The target is a VOC domain-containing protein from Bacteroidota, possibly a single domain of it.

Target sequence: MKEITKIKETCLYIKDLDAAKDFYHGKLGLGIIHHEPGKHIFFRAGSSVLLCFNPEDSKAKKSPPPHYAEGNQHFAFEVEQKDYDAVKAQIASLGIKIIDQLVWKSGQESFYFNDPEGNVLEFVPIGVWD

Starting antibody Fv, with heavy (HC) and light (LC) chains each numbered sequentially: VH: EVQLVESGGGLVQPKGSLKLSCAASGFTFGGFTQNWVRQAPGKGLEWVARINMDIGSYVTYYADSVKDRFTISRDDSQSMLYLQMNNLKTEDTAMYYCVRGNFQYWGQGTSVTVSS VL: DIQMTQSPASLSASVGETVTITCRASGNISVFLAWFQQKQGKSPQLLVYNAKYLDDGVPSRFSGSGSGTQYSLKINSLQPEDFGSYYCQHTLTPLTTFGGGTKLEIK

Structure prediction before any mutation:
Amino acid sequence: MKEITKIKETCLYIKDLDAAKDFYHGKLGLGIIHHEPGKHIFFRAGSSVLLCFNPEDSKAKKSPPPHYAEGNQHFAFEVEQKDYDAVKAQIASLGIKIIDQLVWKSGQESFYFNDPEGNVLEFVPIGVWD
Amino acid sequence: EVQLVESGGGLVQPKGSLKLSCAASGFTFGGFTQNWVRQAPGKGLEWVARINMDIGSYVTYYADSVKDRFTISRDDSQSMLYLQMNNLKTEDTAMYYCVRGNFQYWGQGTSVTVSS
Amino acid sequence: DIQMTQSPASLSASVGETVTITCRASGNISVFLAWFQQKQGKSPQLLVYNAKYLDDGVPSRFSGSGSGTQYSLKINSLQPEDFGSYYCQHTLTPLTTFGGGTKLEIK
Repeated sequence: MKEITKIKETCLYIKDLDAAKDFYHGKLGLGIIHHEPGKHIFFRAGSSVLLCFNPEDSKAKKSPPPHYAEGNQHFAFEVEQKDYDAVKAQIASLGIKIIDQLVWKSGQESFYFNDPEGNVLEFVPIGVWD
Repeated sequence: EVQLVESGGGLVQPKGSLKLSCAASGFTFGGFTQNWVRQAPGKGLEWVARINMDIGSYVTYYADSVKDRFTISRDDSQSMLYLQMNNLKTEDTAMYYCVRGNFQYWGQGTSVTVSS
Repeated sequence: DIQMTQSPASLSASVGETVTITCRASGNISVFLAWFQQKQGKSPQLLVYNAKYLDDGVPSRFSGSGSGTQYSLKINSLQPEDFGSYYCQHTLTPLTTFGGGTKLEIK
């Protein structure tokens, strides 16, 4: 098998896609790749993509193969170490509550917060898990 | 409803040991870091120790005033937080609070008195 | 380690007055500051996070402000239930410290 280099797509299942747009684009600054109101909105995250689907629409689709999930999901955004403190301060200044923080054995830090529907997001600097 | 209930406080002599417990309910305990914060009689709040959630290991942190004497630990299967206090000093006399991650949720405290 | 210096240590005021409590950090904590209220014999309660945002259920007569190293908690039109002790806390890092506290007493 040839080497797999990364996970290219991460999916969320979001009931209120307008709120997701305001949050991921408006607050977090992710570029919008594609937006179909009421159905899905796709965001750019560096060389990867975040795909937000309305769960009922995605569950019912015939093509591509349908997919669906319930409950709160988790993923982390990665930033350069030099940018980590600034990103953290900007998140706090937007009034987003930091729900937890930790220090890795390496001495690097990460922090957690929620999106509007309770999904658990994290920012980590490059090097965590390395 | 989030609840944190401390126990195990009491009267102990200097150089003695004591183990505090905190029973958690109303949330997924294993998903949060946990803290101990203390308050000496008539004094302010002092953070004591912190323990991460399990991200491959439980990493712990301590205030300098308790380092090498206190050990924080957790049992996620029983939703319990612990503080083992060794070589106790009179300045460790305080109300000890169990506190969840972002300091939004506090227990009612358990009282520790270190006196001859 | 960042130290938090809180002032005044005690304050007397009447119902209906406006008071301000200040907190200074020994280093830049950006906006990572929380304020807590503690009533006699009770556990602390979170009032303000990220310097200026009220926790759920906190009355709008409370307001936080500041950035960098200087922060304030303002209480407009004091009510009888506002008397107690107030603490600031930096939340810049997981290794946190509290201010020394301010005891707010009824005049």

All structures and binding effects described here come from computational prediction, and none has been measured.

The first mutant combines HC N52W and LC Y49S. HC Asn52, in CDR-H2, hydrogen-bonds to the backbone of target Val103, while framework LC Tyr49 bonds to the backbone of target Gly95 and rests against Lys97. The pair is expected to reduce affinity sharply, so the starting Fv remains the working design. No reliable binding mode emerges. Tryptophan may be too bulky or serine too short, but their effects cannot be separated.

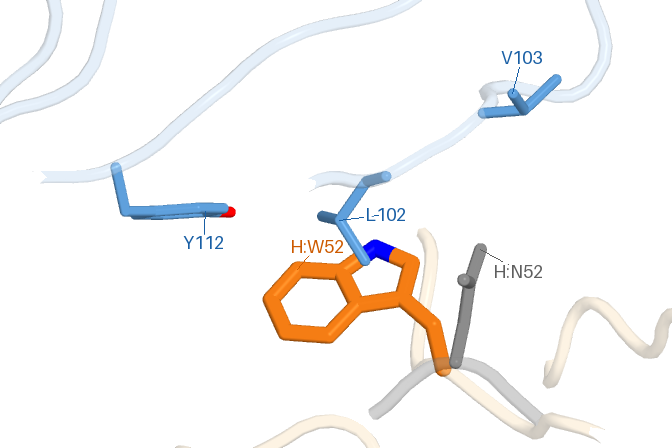
HC N52W near target Leu102, Val103 and Tyr112, with the old side chain gray, the new one orange and target residues blue. Only one of the repeated predictions is pictured each time, with dashes for its possible hydrogen bonds; only those that persist from model to model count as bonds in the text.

Next come HC T33Y and HC M53H. Thr33, in CDR-H1, grips target Asp100 through backbone and side-chain hydrogen bonds, and Met53 lies against target Leu102 and Tyr112. This mutant underperforms badly in silico and is dropped. Its placement on the target is uncertain, perhaps because either ring fits poorly where a small or flexible side chain sat.

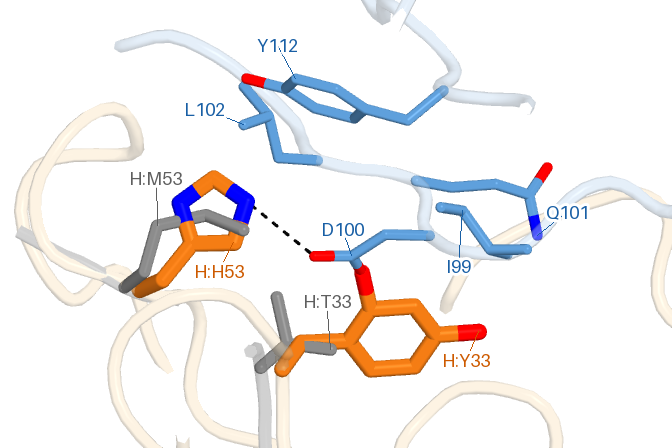
HC T33Y and HC M53H near target Asp100, Leu102 and Tyr112.

LC Y53F removes a CDR-L2 hydroxyl. The tyrosine hydrogen-bonds to the backbone of target Ser93 and touches Gly95. Predicted affinity is essentially unchanged, and the working design stays. Phenylalanine loses the bond but covers target Ser93, Leu94 and Gly95, suggesting that the ring matters more than its hydroxyl.

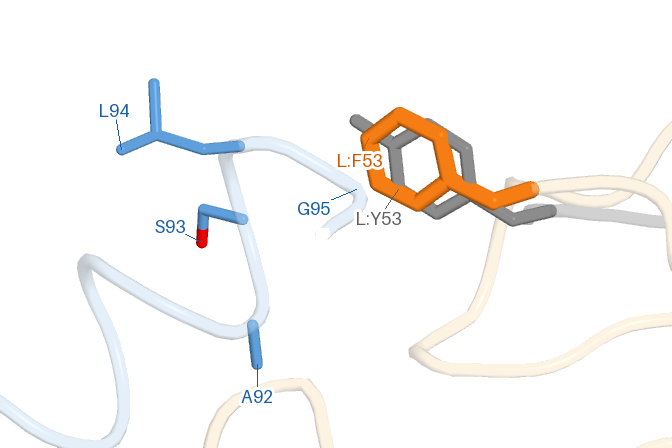
LC Y53F beside target Ser93, Leu94 and Gly95.

HC S57D replaces a CDR-H2 serine that only grazes target Lys105. The modelled interface improves, and this mutant becomes the working design. Aspartate meets the lysine in a salt bridge, so complementary charge is the likely benefit, although contacts also shift around CDR-L3.

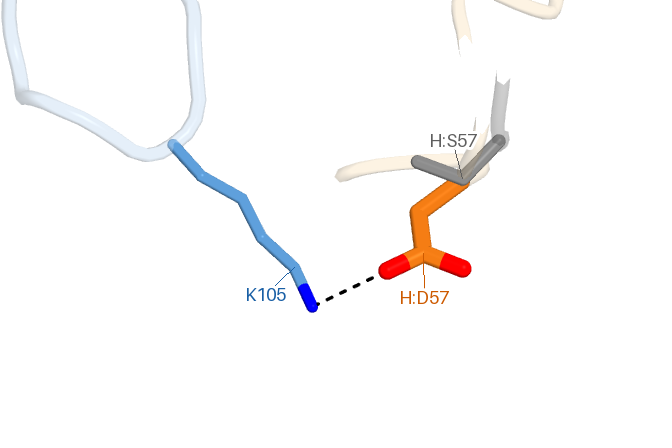
HC S57D beside target Lys105.

LC Y49H alters the tyrosine that contacts target Gly95 and Lys97. It is expected to reduce affinity and is set aside. Histidine still touches Lys97 but seems too short to bond to Gly95, and neighboring LC Asn50 loses its hydrogen bond to the backbone of target Ala92.

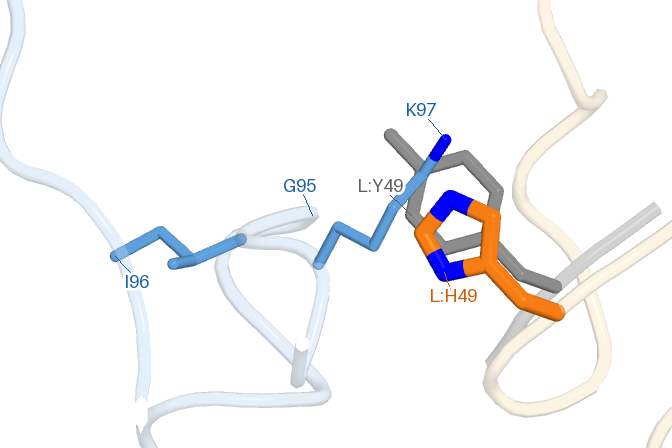
LC Y49H near target Gly95, Ile96 and Lys97.

HC T33K and HC N102M change the threonine holding target Asp100 and a CDR-H3 asparagine lying against target Ile99. The modelled interface deteriorates severely, and neither is kept. No trustworthy pose is found. Lysine could in principle pair with aspartate, but it may be too long here; methionine could also be responsible.

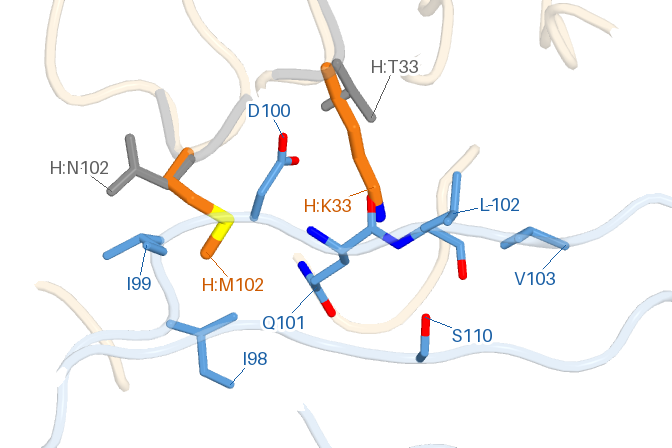
HC T33K and HC N102M, laid onto the earlier design's pose, near target Ile99, Asp100 and Gln101.

LC F32Y adds a hydroxyl to the CDR-L1 ring nestled against target Lys88, Ala89, Ala92 and Ile98. The mutant underperforms by a wide margin in silico and is discarded. Tyrosine hydrogen-bonds to the backbone of Lys88 and Ala89 but loses Ala92 and Ile98. The hydroxyl probably displaces the ring from its nonpolar seat, a cost the new bonds do not repay.

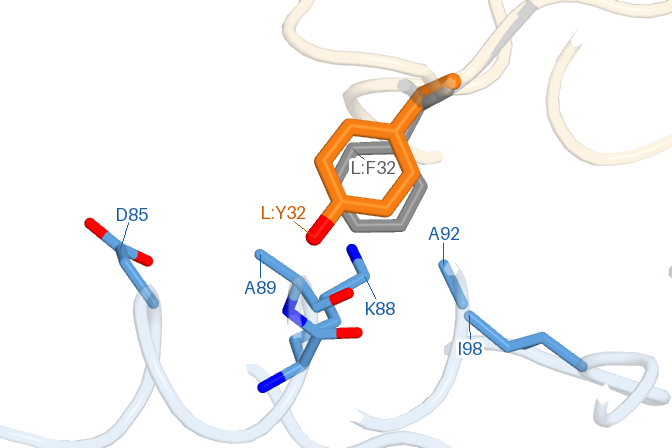
LC F32Y near target Lys88, Ala89, Ala92 and Ile98.

HC N52Q is paired with LC L92T. Asn52 now touches target Leu102 as well as bonding to Val103, whereas Leu92, in CDR-L3, has no persistent target contact. The mutant performs about equally in silico, leaving the working design in place. Glutamine preserves the asparagine's contacts, and the Thr92 backbone bonds to target Lys88. LC Thr93, however, lets go of target Gln101 and Glu109, so gains and losses may cancel.

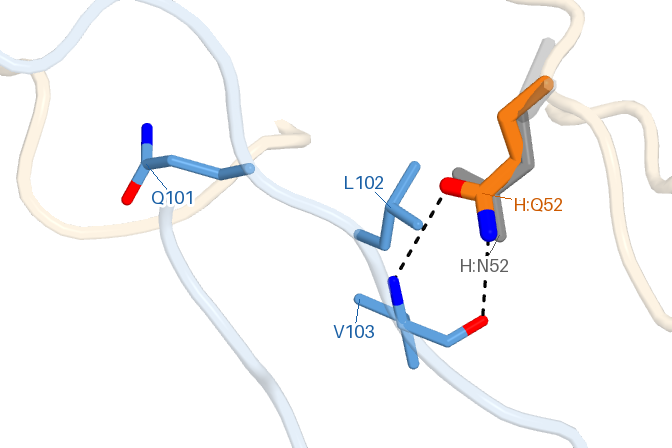
HC N52Q near target Gln101, Leu102 and Val103.

HC G56A and HC G101A each add a methyl group. Gly56, in CDR-H2, makes no lasting contact, and Gly101, in CDR-H3, just brushes target Asp100. Together they are expected to enhance affinity, and both enter the working design. Ala56 reaches target Leu102, and Ala101 settles against Asp100. They may fill small gaps or stiffen their loops, though neither can be credited separately.

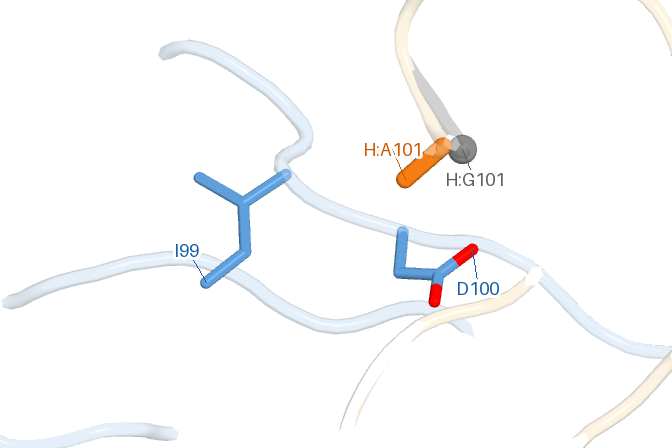
HC G101A beside target Ile99 and Asp100.

HC N102Q is then combined with LC Y53F. Asn102 bonds to the backbone of target Ile98 and touches Ile99, while Tyr53 bonds to target Ser93 and covers Ser93 through Gly95. The modelled interface improves, and both are carried forward. The longer glutamine lies along target Ile98 through Gln101 and hydrogen-bonds to Gln101, while phenylalanine retains the ring's packing. Because Y53F alone was neutral in the starting design, glutamine is the likelier contributor, though it is not tested alone.

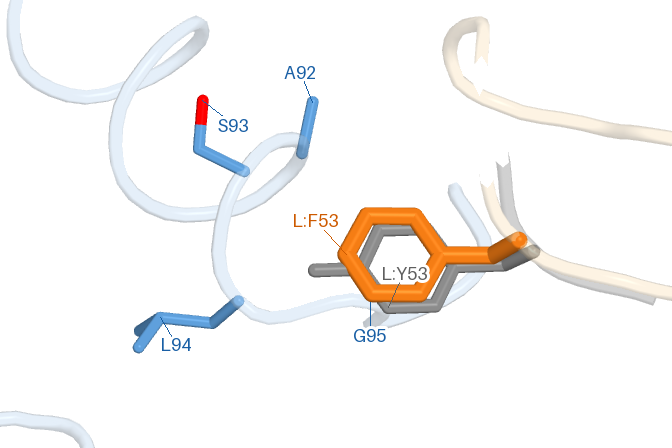
LC Y53F near target Ala92, Ser93, Leu94 and Gly95.

HC A101M enlarges the alanine resting on target Asp100. A steep reduction in affinity is expected, so alanine stays. Methionine contacts target Ile99 instead, and HC Gln102 loses its bond to target Gln101. The site apparently has room for a methyl group but not a long side chain.

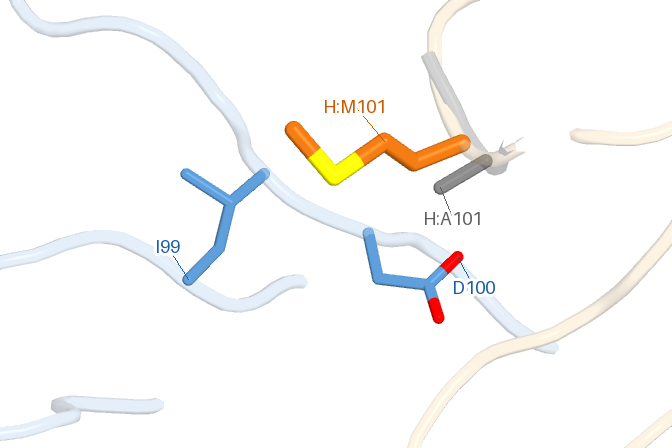
HC A101M beside target Ile99 and Asp100.

HC N52Q returns on its own, with Asn52 now only skimming target Leu102 and Val103. This mutant outperforms the working design in silico and replaces it. Glutamine restores packing against Leu102 and the bond to the Val103 backbone. Its extra reach plausibly helps now that asparagine falls short, whereas earlier it duplicated existing contacts.

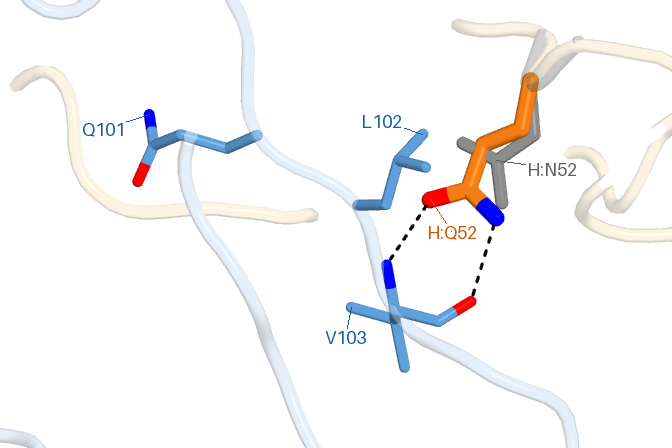
HC N52Q beside target Leu102 and Val103.

HC R50T comes with LC Y49W. Arg50, in CDR-H2, forms a salt bridge with target Asp100 and bonds to the Gln101 backbone; Tyr49 still holds target Gly95 and Lys97. The modelled interface deteriorates greatly, and the pair is rejected. Threonine makes no stable contact, while tryptophan spreads over target Gly95 through Lys97 without the hydrogen bond. Losing the charge pair is a plausible cause, but either substitution could contribute.

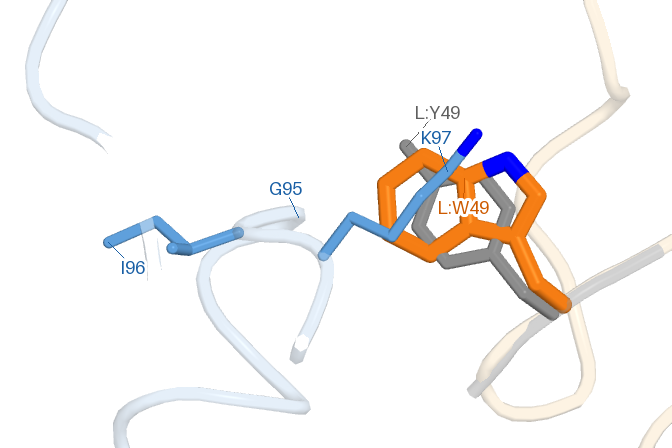
LC Y49W near target Gly95, Ile96 and Lys97.

HC M53V shortens the methionine touching target Leu102. Expected affinity holds about level, and methionine is retained. Valine reaches the same leucine, so a smaller nonpolar group appears sufficient.

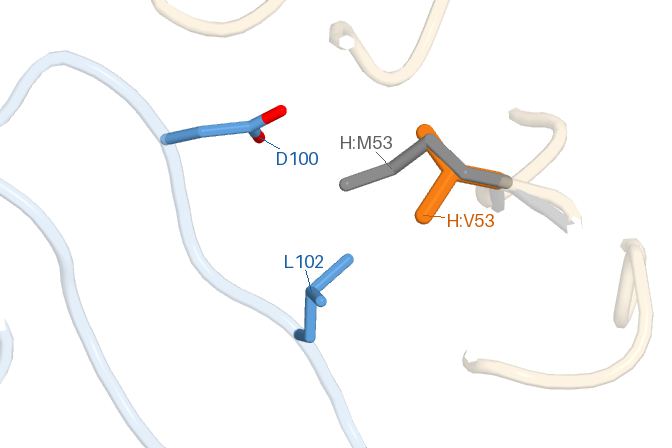
HC M53V near target Asp100 and Leu102.

The best design carries HC N52Q, G56A, S57D, G101A and N102Q with LC Y53F. It far outperforms the start in silico, and its interface is predicted with confidence.

Final sequence: VH: EVQLVESGGGLVQPKGSLKLSCAASGFTFGGFTQNWVRQAPGKGLEWVARIQMDIADYVTYYADSVKDRFTISRDDSQSMLYLQMNNLKTEDTAMYYCVRAQFQYWGQGTSVTVSS VL: DIQMTQSPASLSASVGETVTITCRASGNISVFLAWFQQKQGKSPQLLVYNAKFLDDGVPSRFSGSGSGTQYSLKINSLQPEDFGSYYCQHTLTPLTTFGGGTKLEIK

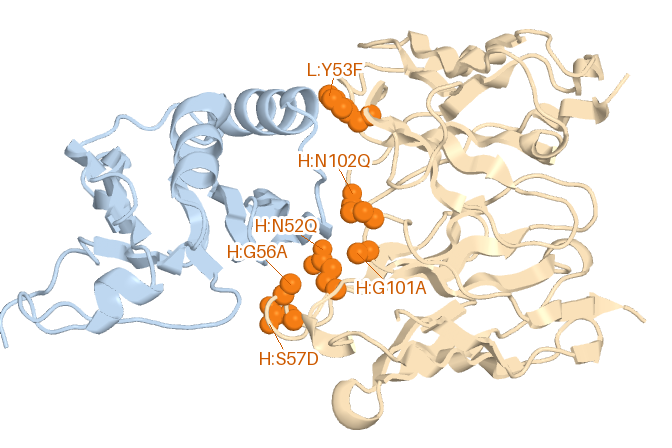
The final complex, with the target pale blue, the binder pale orange and side chains that differ from the start as orange spheres.

The predictions favor a binder that follows the target from the helix bearing Lys88 and Ala92 to the strand running from Ile99 to Trp104. On the heavy chain, they favor keeping Thr33 and positively charged Arg50 at target Asp100, with Ala101 alongside. Glutamines at HC 52 and 102 supply the reach to hydrogen-bond to target Val103 and Gln101, while nonpolar HC 53 and 56 cover target Leu102. Aspartate at HC 57 is favored near target Lys105, although its salt bridge is not among the final design's steady contacts.

On the light chain, the models favor Phe32 against the target's helix, Tyr49 at target Gly95 and either phenylalanine or tyrosine at LC 53. LC Asn50 maintains bonds to the target backbone, and LC Asp55 pairs with target Lys97. The predictions most clearly disfavor a hydroxyl on the LC 32 ring, a long side chain at HC 101 and histidine at LC 49. Replacing HC Thr33 or Arg50, or placing tryptophan at HC 52, also looks risky, though that evidence comes only from paired substitutions.